# Mutations in a minibinder designed against RidA

The target was the enamine deaminase RidA (YjgF/YER057c/UK114 family) from Actinomycetota.

Target sequence: MMEPEPRPLPPEELPPNPMLPTPHTLINPPELGPPVGFSHAVVTAPGTLVHLAGQIGSGADGRVAAAGLTDQFDLALANVVTAVRAAGAAPEHLVSLTVYTTDVPGYRVAAGELGRVYRRHLGRHYPAMALFGVTDLYDPEALVELVGLAVIPD

Starting binder sequence: SEEEEEKEKEILEDVEWVLDQVLQWIKQNAEQIKKMAGSPEGIEKFLDGVIAYATKLILYILVGSSPRVISKAFELVPEYRQKYLKVLQ

Co-folded model of the target and the binder:
């Protein structure tokens, strides 16, 4: 009898402050195909909107603090989490997260690594998401900028 | 090397994560998928499309991987297709 294959190890563990389940409803109809790493739609619980400014891979001094796409994505996600918590929300309250990058081919090639970075910050919480290539970002050193929206439930 | 083995394990875990996300989505929508597919033949066609989509994502994960890692990754694909089919039967 052949031994069953072991299940894959889970992604990297939850962020330093473990996330709670989202209070919002993630809607993934089969007509739209499999939602790998995002949700097709999010229906929010009643609550308060939190609009987040775009976050790049910068430190507290405002300067881009990493050279590569993956490290900038890591820092940008950390900055999203910082901003959402400063607003009185938590990462599981995110309902939308849009990724703008100057390097779509690099993003595709780094998909596994970027997925692991994402899960370090947001676990298995996949809000409504899109990725767009842009010619430039306002800071010429930025390779990625994240724009988020959250809803704090009543 | 030990570093190479760790990276190869991570790559295979990433591949399986993709395939498992599809599995969970199929489980959550099984009745609607069966209705949309309309027949056993329709289910097979649906799964061919889902596998084609997942394969595109997996190929990006596998960029730069050894032939051995690529071969192991693609052994997982028919395993998961069978799991999808079982949910939809």
């Amino acid at each position: 009898m052949m031994e069953p294959e072991p299940r894959p190890l889970p992604p990297e563990e939850l962020p330093p402050n473990p996330m709670l389940p989202t209070p919002h409803t993630l809607i993934n109809p089969p007509e739209l195909g499999p939602p790998v790493g995002f949700s097709h739609a999010v229906v929010t619980a009643p609550g308060t909107l939190v609009h987040l400014a775009g976050q790049i891979g910068s430190g507290a001094d405002g300067r881009v603090a990493a050279a590569g796409l993956t490290d900038q994505f890591d820092l940008a996600l950390a900055n999203v989490v910082t901003a959402v918590r400063a607003a009185g929300a938590a990462p599981e309250h995110l309902v939308s997260l849009t990724v703008y990058t100057t390097d779509v081919p690099g993003y595709r090639v780094a998909a596994g690594e970027l997925g692991r970075v994402y899960r370090r910050h947001l676990g298995r919480h996949y809000p409504a998401m899109a990725l767009f290539g842009v010619t430039d970002l306002y800071d010429p050193e930025a390779l990625v900028e994240l724009v988020g929206l959250a809803v704090i439930p009543d | 090397s030990e570093e190479e083995e760790e990276k190869e394990k991570e790559i295979l875990e990433d591949v399986e994560w993709v395939l498992d996300q599809v599995l969970q989505w199929i489980k959550q929508n099984a009745e609607q998928i069966k209705k949309m597919a309309g027949s056993p033949e329709g289910i097979e066609k649906f799964l061919d499309g889902v596998i084609a989509y997942a394969t595109k994502l997996i190929l990006y994960i596998l960029v730069g991987s050894s032939p051995r890692v690529i071969s192991k990754a693609f052994e997982l694909v028919p395993e998961y297709r069978q799991k999808y089919l079982k949910v939809l039967q």

All structures and binding outcomes below were predicted by computer rather than measured.

## Asp14→Tyr and Val18→Pro

In the binder's first helix, Asp14 lay against target Gly112 and formed salt bridges with target Arg116 and Arg119, while Val18 contacted target Val36. For the Asp14→Tyr, Val18→Pro variant, binding was predicted to be worse, and the starting design remained the parent sequence. No reliable binding pose emerged. Tyrosine removed a complementary charge and proline may have distorted the helix, so either could have been responsible.

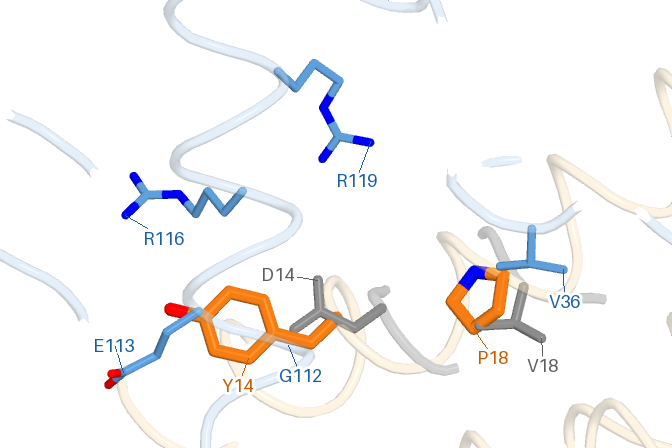
Asp14→Tyr and Val18→Pro near target Val36, Gly112, Arg116 and Arg119, with old side chains in gray, new ones in orange and target residues in blue. Dashes in these pictures mark polar contacts in a single prediction; some don't hold up in repeat predictions, and the text doesn't count them.

## Gln32→Tyr and Leu76→His

Binder Gln32, in helix 1, rested on target Pro30 and hydrogen-bonded to target Glu31; Leu76, in helix 3, had no persistent target contact. The predicted consequence of Gln32→Tyr with Leu76→His was weakened binding, and both were discarded. The binder could not be placed with confidence. Tyrosine may have fitted the glutamine's site poorly, or histidine may have disturbed the binder's own packing.

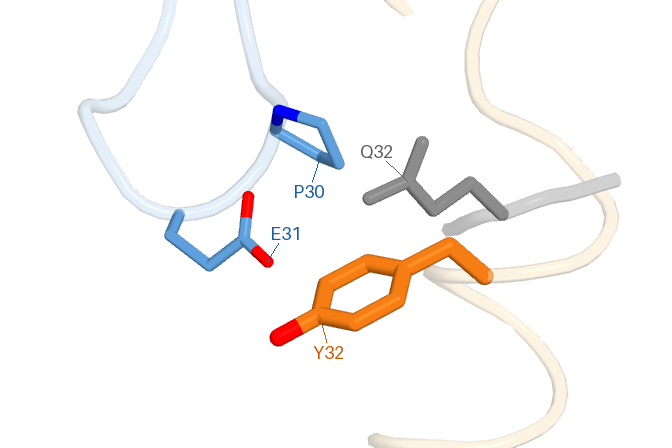
Gln32→Tyr beside target Pro30 and Glu31.

## Trp17→Phe

Trp17, in binder helix 1, contacted target Val36, Arg119 and Tyr126. Modeling suggested that, upon Trp17→Phe, the binder gained affinity, and this variant became the parent sequence. Phenylalanine kept the contacts with target Arg119 and Tyr126 but exchanged Val36 for Arg124, which also formed a salt bridge with binder Asp20. The smaller ring may have left room for that arginine to approach.

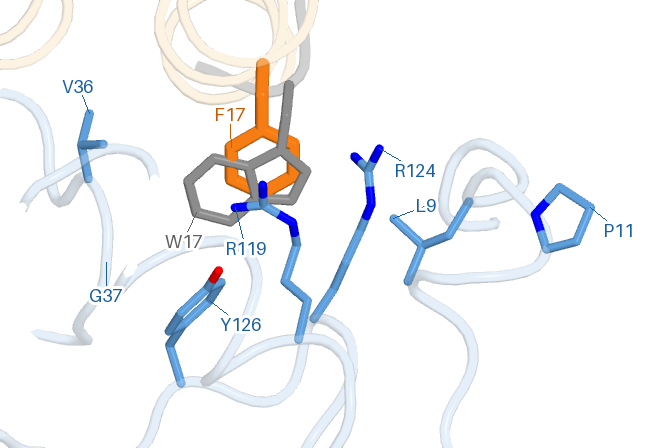
Trp17→Phe among target Val36, Arg119, Arg124 and Tyr126.

## Glu10→Leu, Glu16→Leu and Gln21→Thr

Along binder helix 1, Glu10 formed a salt bridge with target Arg116, Glu16 had no lasting target contact, and Gln21 grazed target Val36, Gly37, Arg124 and Tyr126. The model indicated that Glu10→Leu, Glu16→Leu and Gln21→Thr together strengthened the interface, and all were carried forward.

Leu10 lay against target Glu12 and Arg116, Leu16 against target Arg7, and Thr21 against target Val36. Binder Glu13 gained a salt bridge to target Arg7 and a contact with target Pro10, and Phe17 reached target Leu9, although Asp20 lost its bridge to target Arg124. Engaging the target's N-terminal segment plausibly helped, but no single mutation could be credited.

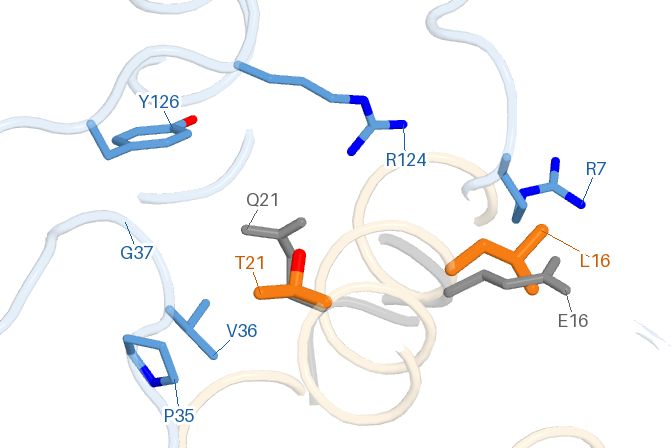
Gln21→Thr and Glu16→Leu with target Arg7, Val36, Gly37, Arg124 and Tyr126.

## Trp25→Leu

Trp25, in binder helix 1, hydrogen-bonded to the backbone of target Asn28 and covered target Pro30, Gly33, Pro34 and Pro35. When Trp25→Leu was modeled, the complex was strongly destabilized, so tryptophan was retained. Leucine touched target Asn28, Pro34 and Pro35 but lost Pro30, Gly33 and the hydrogen bond. This proline-rich surface probably suited the broad indole ring and its NH donor, neither of which leucine could replace.

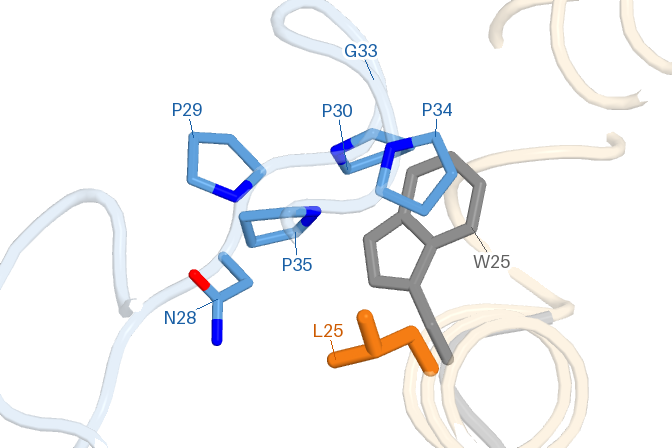
Trp25→Leu against target Asn28, Pro30, Gly33, Pro34 and Pro35.

## Leu10→Glu, Asn29→Pro and Lys83→Glu

In the parent sequence, Leu10 contacted target Glu12 and Arg116, and Asn29, also in helix 1, touched target Pro30 and hydrogen-bonded to the target Asn28 backbone. Lys83, in helix 3, paired with target Glu3. With Leu10→Glu, Asn29→Pro and Lys83→Glu applied, binding was expected to fall sharply, and none was kept. The model found no dependable pose. Proline could have disrupted the helix while removing a hydrogen bond, and Glu83 could have repelled target Glu3.

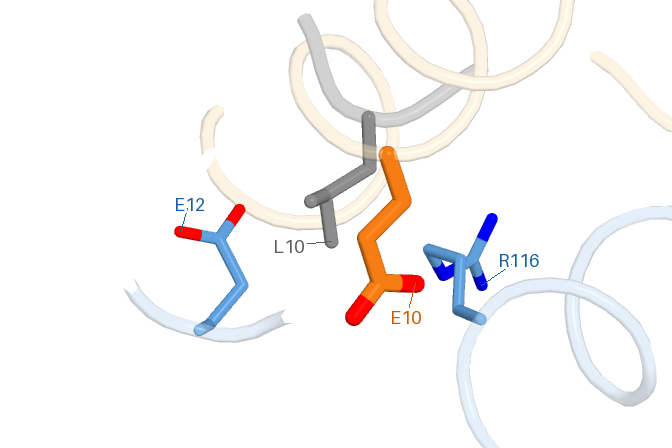
Leu10→Glu near target Glu12 and Arg116, with the variant superimposed on the parent's pose.

## Leu16→Ser, Met36→Gln and Tyr60→Phe

Binder Leu16 touched target Arg7, Met36 at the far end of helix 1 touched target Pro30 and Glu31, and Tyr60 in helix 2 touched target Arg108 and Val109. For the variant with Leu16→Ser, Met36→Gln and Tyr60→Phe, the interface was computed to be weaker, and the parent sequence stood. Ser16 had no stable target contact, Gln36 hydrogen-bonded to target Glu31 but left Pro30, and Phe60 retained only target Arg108. The new hydrogen bond apparently did not repay the lost packing.

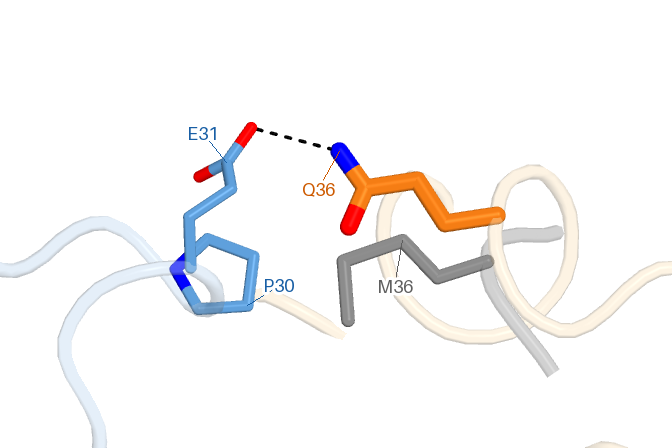
Met36→Gln beside target Pro30 and Glu31.

## Asn29→Asp

Binder Asn29 lay on target Pro30 and hydrogen-bonded to the backbone of target Asn28. The modeled consequence of Asn29→Asp was weakened binding, so asparagine stayed. Aspartate only brushed target Asn28, and binder Glu13 lost its bridge to target Arg7, although Asp20 regained one to target Arg124. Despite its similar shape, aspartate lacks the amide NH₂, which had probably donated the bond to a backbone carbonyl.

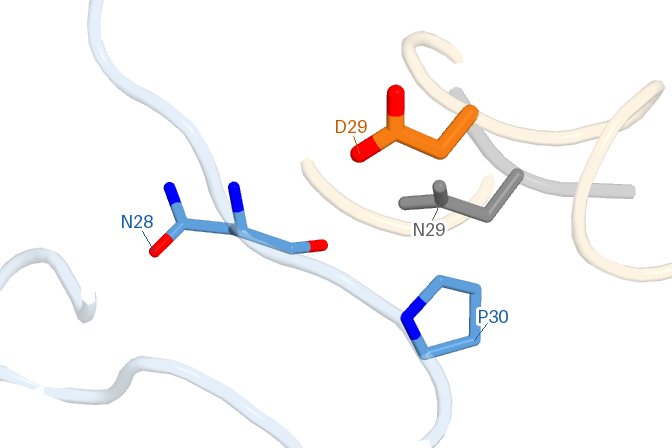
Asn29→Asp beside target Asn28 and Pro30.

## Trp25→Ile

Binder Trp25 spanned the target's Pro30–Pro35 stretch and bonded to its Asn28 backbone. Modeling suggested that, upon Trp25→Ile, the binder lost much of its affinity, and the mutation was dropped. No credible pose was obtained. As with leucine, hydrophobicity alone seemed insufficient without the flat ring and its hydrogen bond.

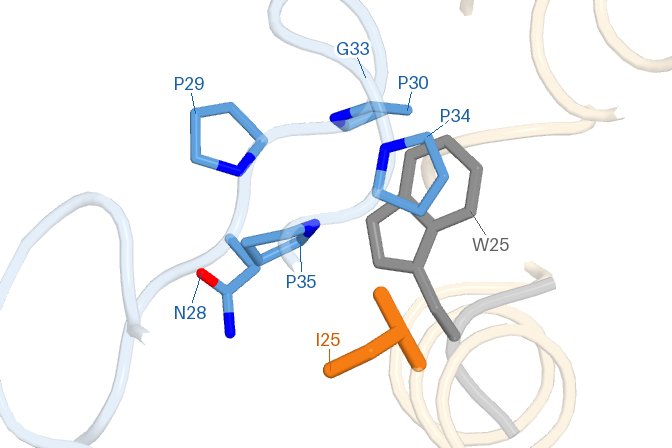
Trp25→Ile near target Asn28, Pro30, Gly33, Pro34 and Pro35.

## Leu10→Gln and Leu57→Phe

Binder Leu10 contacted target Glu12 and Arg116, and Leu57, in helix 2, contacted target Val36. According to the model, Leu10→Gln with Leu57→Phe weakened the interface, leaving the parent sequence in place. Gln10 made only glancing contact with target Arg116, while Phe57 still met target Val36. Binder Glu13 and Asp20 both lost their hold on target Arg7, though Asp20 paired with target Arg124. Glutamine offered neither leucine's nonpolar surface nor glutamate's charge, but the bulkier Phe57 may also have contributed.

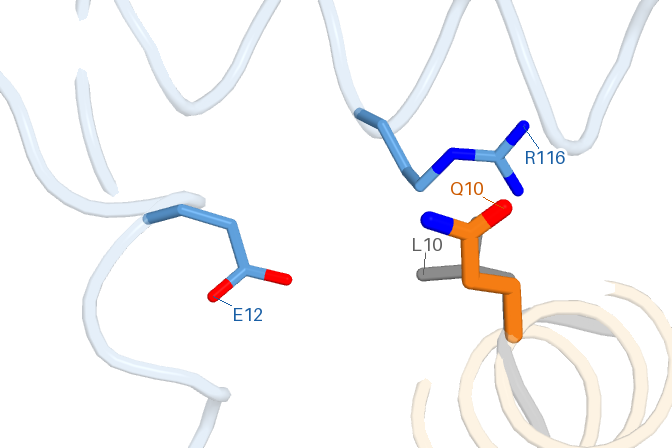
Leu10→Gln near target Glu12 and Arg116.

## Leu10→Glu, Gln24→Glu and Lys27→Glu

On binder helix 1, Leu10 met target Glu12 and Arg116, Gln24 touched target Pro6, and Lys27 hydrogen-bonded to the target Glu3 backbone. When Leu10→Glu, Gln24→Glu and Lys27→Glu were modeled, the complex was essentially unaffected, and the parent sequence was kept. Glu10 formed a salt bridge with target Arg116 and Glu24 with target Arg124, while Glu27 disengaged and binder Glu13 lost target Arg7 and Pro10. Gains and losses seemed to cancel, which also suggested that Leu10→Glu was not the main liability in its earlier combination.

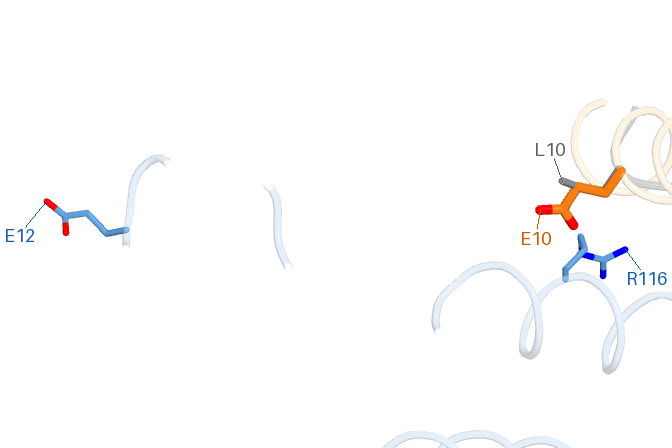
Leu10→Glu beside target Glu12 and Arg116.

## Glu13→Gln

Glu13, in binder helix 1, formed a salt bridge with target Arg7 and touched target Pro10. With Glu13→Gln applied, binding was expected to stay about level, and the mutation was not adopted. Glutamine lost the bridge and only skimmed target Pro10, but binder Asp14 no longer sat near the like-charged target Glu13. The bridge may have been worth little, or relieved repulsion may have offset its loss.

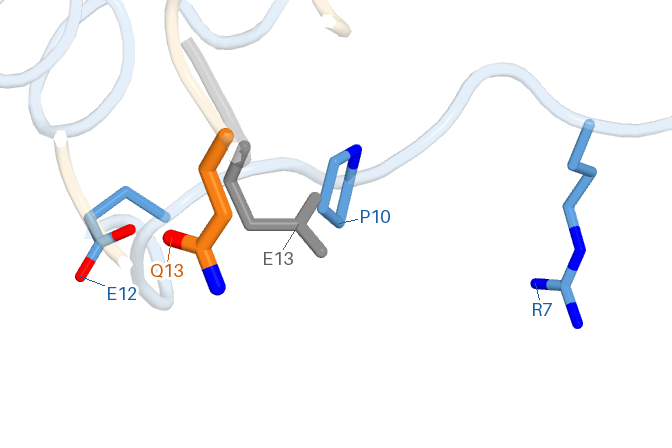
Glu13→Gln with target Arg7, Pro10 and Glu12.

## Asp14→Thr and Tyr60→Val

Binder Asp14 touched target Gly112 and paired with target Arg116 and Arg119, while Tyr60 lay across target Arg108 and Val109. For the Asp14→Thr, Tyr60→Val variant, predicted binding was far worse, and both were rejected. Thr14 retained only target Gly112, and Val60 only target Arg108. Losing the acid that faced these arginines was a plausible cause, as was shrinking Tyr60; both β-branched replacements also tend to be less favorable in helices.

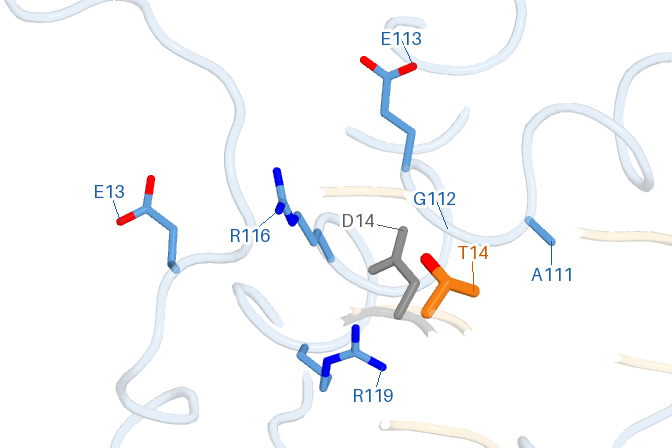
Asp14→Thr near target Glu13, Gly112, Arg116 and Arg119.

## Ile11→Thr, Gln24→Asp and Tyr53→Gln

In binder helix 1, Ile11 had no consistent target contact and Gln24 touched target Pro6; in helix 2, Tyr53 rested on target Pro34. The predicted consequence of Ile11→Thr, Gln24→Asp and Tyr53→Gln was strengthened binding, and this variant became the parent sequence. Thr11 stayed off the target, Asp24 grazed target Arg7, and Gln53 still met target Pro34. Binder Glu13 and Leu16 lost their interactions with target Arg7, and Asp14 lost its bridge to target Arg119. The contacts did not explain the gain.

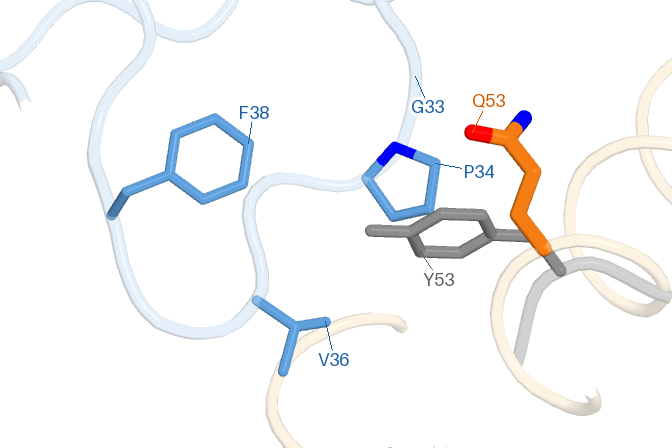
Tyr53→Gln near target Gly33, Pro34, Val36 and Phe38.

## Trp25→Tyr, Val50→Trp and Ile61→Phe

Binder Trp25 covered the target's proline-rich stretch and bonded to its Asn28 backbone. In helix 2, Val50 lightly touched target Pro34, and Ile61 target Ala111 and Gly112. Modeling suggested that, upon Trp25→Tyr, Val50→Trp and Ile61→Phe, the binder lost considerable affinity, and none was retained.

Tyr25 covered the same stretch but bonded to the backbone of target Pro29, Pro30 and Gly33 instead. Trp50 met target Gly33 and Pro34, and Phe61 met target Ala111 and Gly112. Meanwhile, binder Gln32 lost its hydrogen bond to target Glu31, Ile33 left target Pro30, and Gln53 left target Pro34. The added bulk or tyrosine's different geometry may have displaced these neighbors.

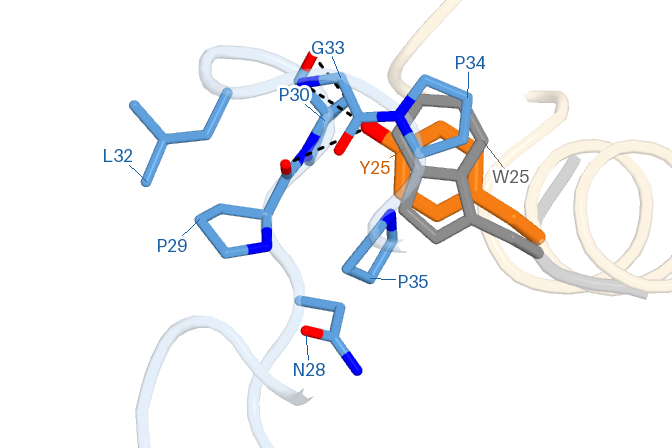
Trp25→Tyr against target Asn28, Pro29, Pro30, Gly33, Pro34 and Pro35.

## Leu10→Arg, Trp25→Gln and Phe46→Ile

Binder Leu10 contacted target Arg116, Trp25 lay along target Asn28 to Pro35, and Phe46, in helix 2, touched target Pro30. The model indicated that Leu10→Arg, Trp25→Gln and Phe46→Ile greatly weakened the interface, so the parent sequence was unchanged. No trustworthy pose resulted. Removing aromatic rings from the proline patch probably hurt, and Arg10 could have repelled target Arg116.

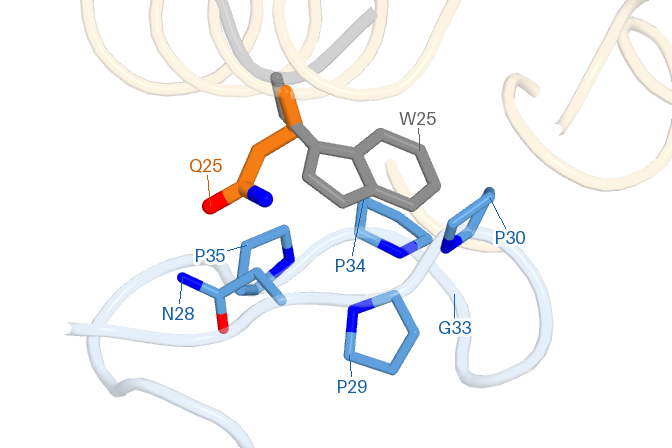
Trp25→Gln near target Asn28, Pro30, Pro34 and Pro35, with the variant superimposed on the parent's pose.

## Val18→Met

Val18, in binder helix 1, sat against target Val36. When Val18→Met was modeled, the complex was destabilized, and valine was kept. Methionine still reached target Val36, but binder Thr21 lost that contact and Phe17 lost target Tyr126. The longer side chain may have crowded its neighbors away from the target.

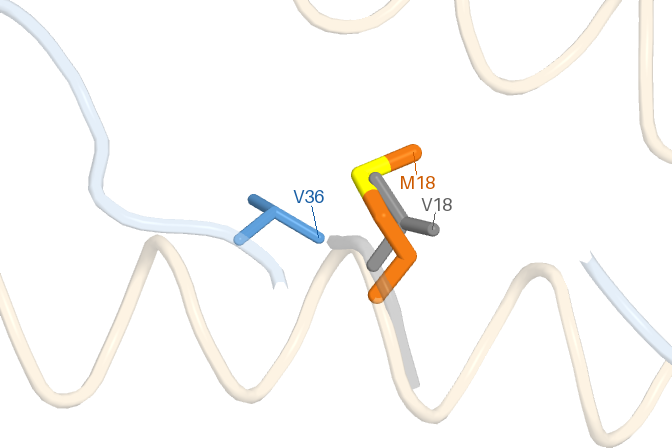
Val18→Met beside target Val36.

## Phe17→Glu and Val63→Thr

Binder Phe17 contacted target Arg119 and Tyr126, and Val63, in the loop after helix 2, contacted target Val109. With Phe17→Glu and Val63→Thr applied, binding was expected to rise, and both were carried forward. Glu17 formed salt bridges with target Arg7 and Arg124 while still touching Arg119, and Thr63 preserved the target Val109 contact. Binder Asp24 also paired with target Arg7, and Ile61 settled against target Ala111. An acid probably suited this arginine-rich site better than a ring, although Glu17 was not tested alone.

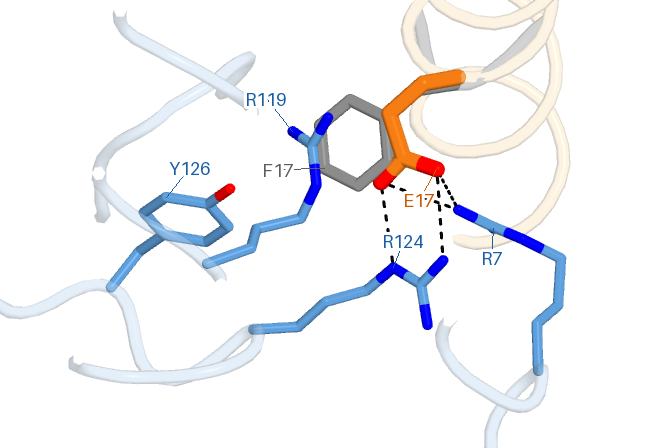
Phe17→Glu among target Arg7, Arg119, Arg124 and Tyr126.

## Final design and target preferences

The best design carried Glu10→Leu, Ile11→Thr, Glu16→Leu, Trp17→Glu, Gln21→Thr, Gln24→Asp, Tyr53→Gln and Val63→Thr. It was predicted to bind far better than the starting design, with a confidently modeled interface.

Final binder sequence: SEEEEEKEKLTLEDVLEVLDTVLDWIKQNAEQIKKMAGSPEGIEKFLDGVIAQATKLILYILTGSSPRVISKAFELVPEYRQKYLKVLQ

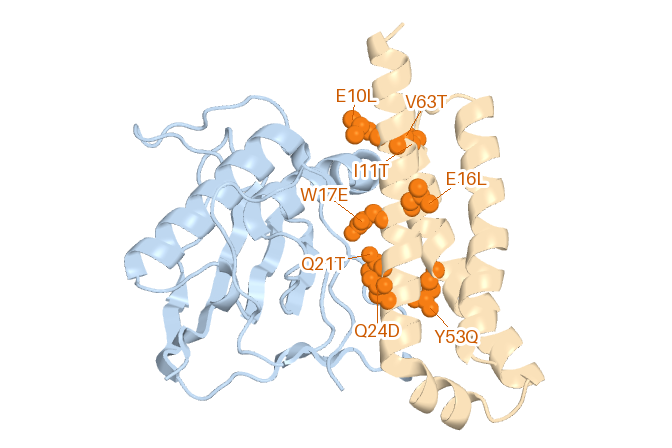
The final complex, with the target in pale blue, the binder in pale orange and side chains differing from the start as orange spheres.

At the target's proline-rich stretch, the predictions favored tryptophan at binder position 25, covering target Pro30, Gly33, Pro34 and Pro35 and bonding to the Asn28 backbone. Every variant replacing it fared far worse. Binder Asn29, preferred over aspartate, joined Gln32, Ile33, Met36 and Phe46 around target Pro30. At target Val36, the predictions favored compact binder side chains, Val18 and Thr21, alongside Leu57.

Opposite target Arg7, Arg116 and Arg124, the favored designs placed acids at binder positions 14, 17 and 24. Not every salt bridge mattered, since binder position 13 tolerated glutamine and position 10 accommodated leucine or glutamate. Binder Tyr60, Ile61 and Thr63 covered target Arg108, Val109 and Ala111.

The predictions argued against replacing binder Trp25 or lengthening Val18. Less directly, because these mutations came in combinations, they disfavored neutralizing binder Asp14, trimming Tyr60, introducing proline into helix 1, placing a positive charge opposite target Arg116, and adding large rings to helix 2.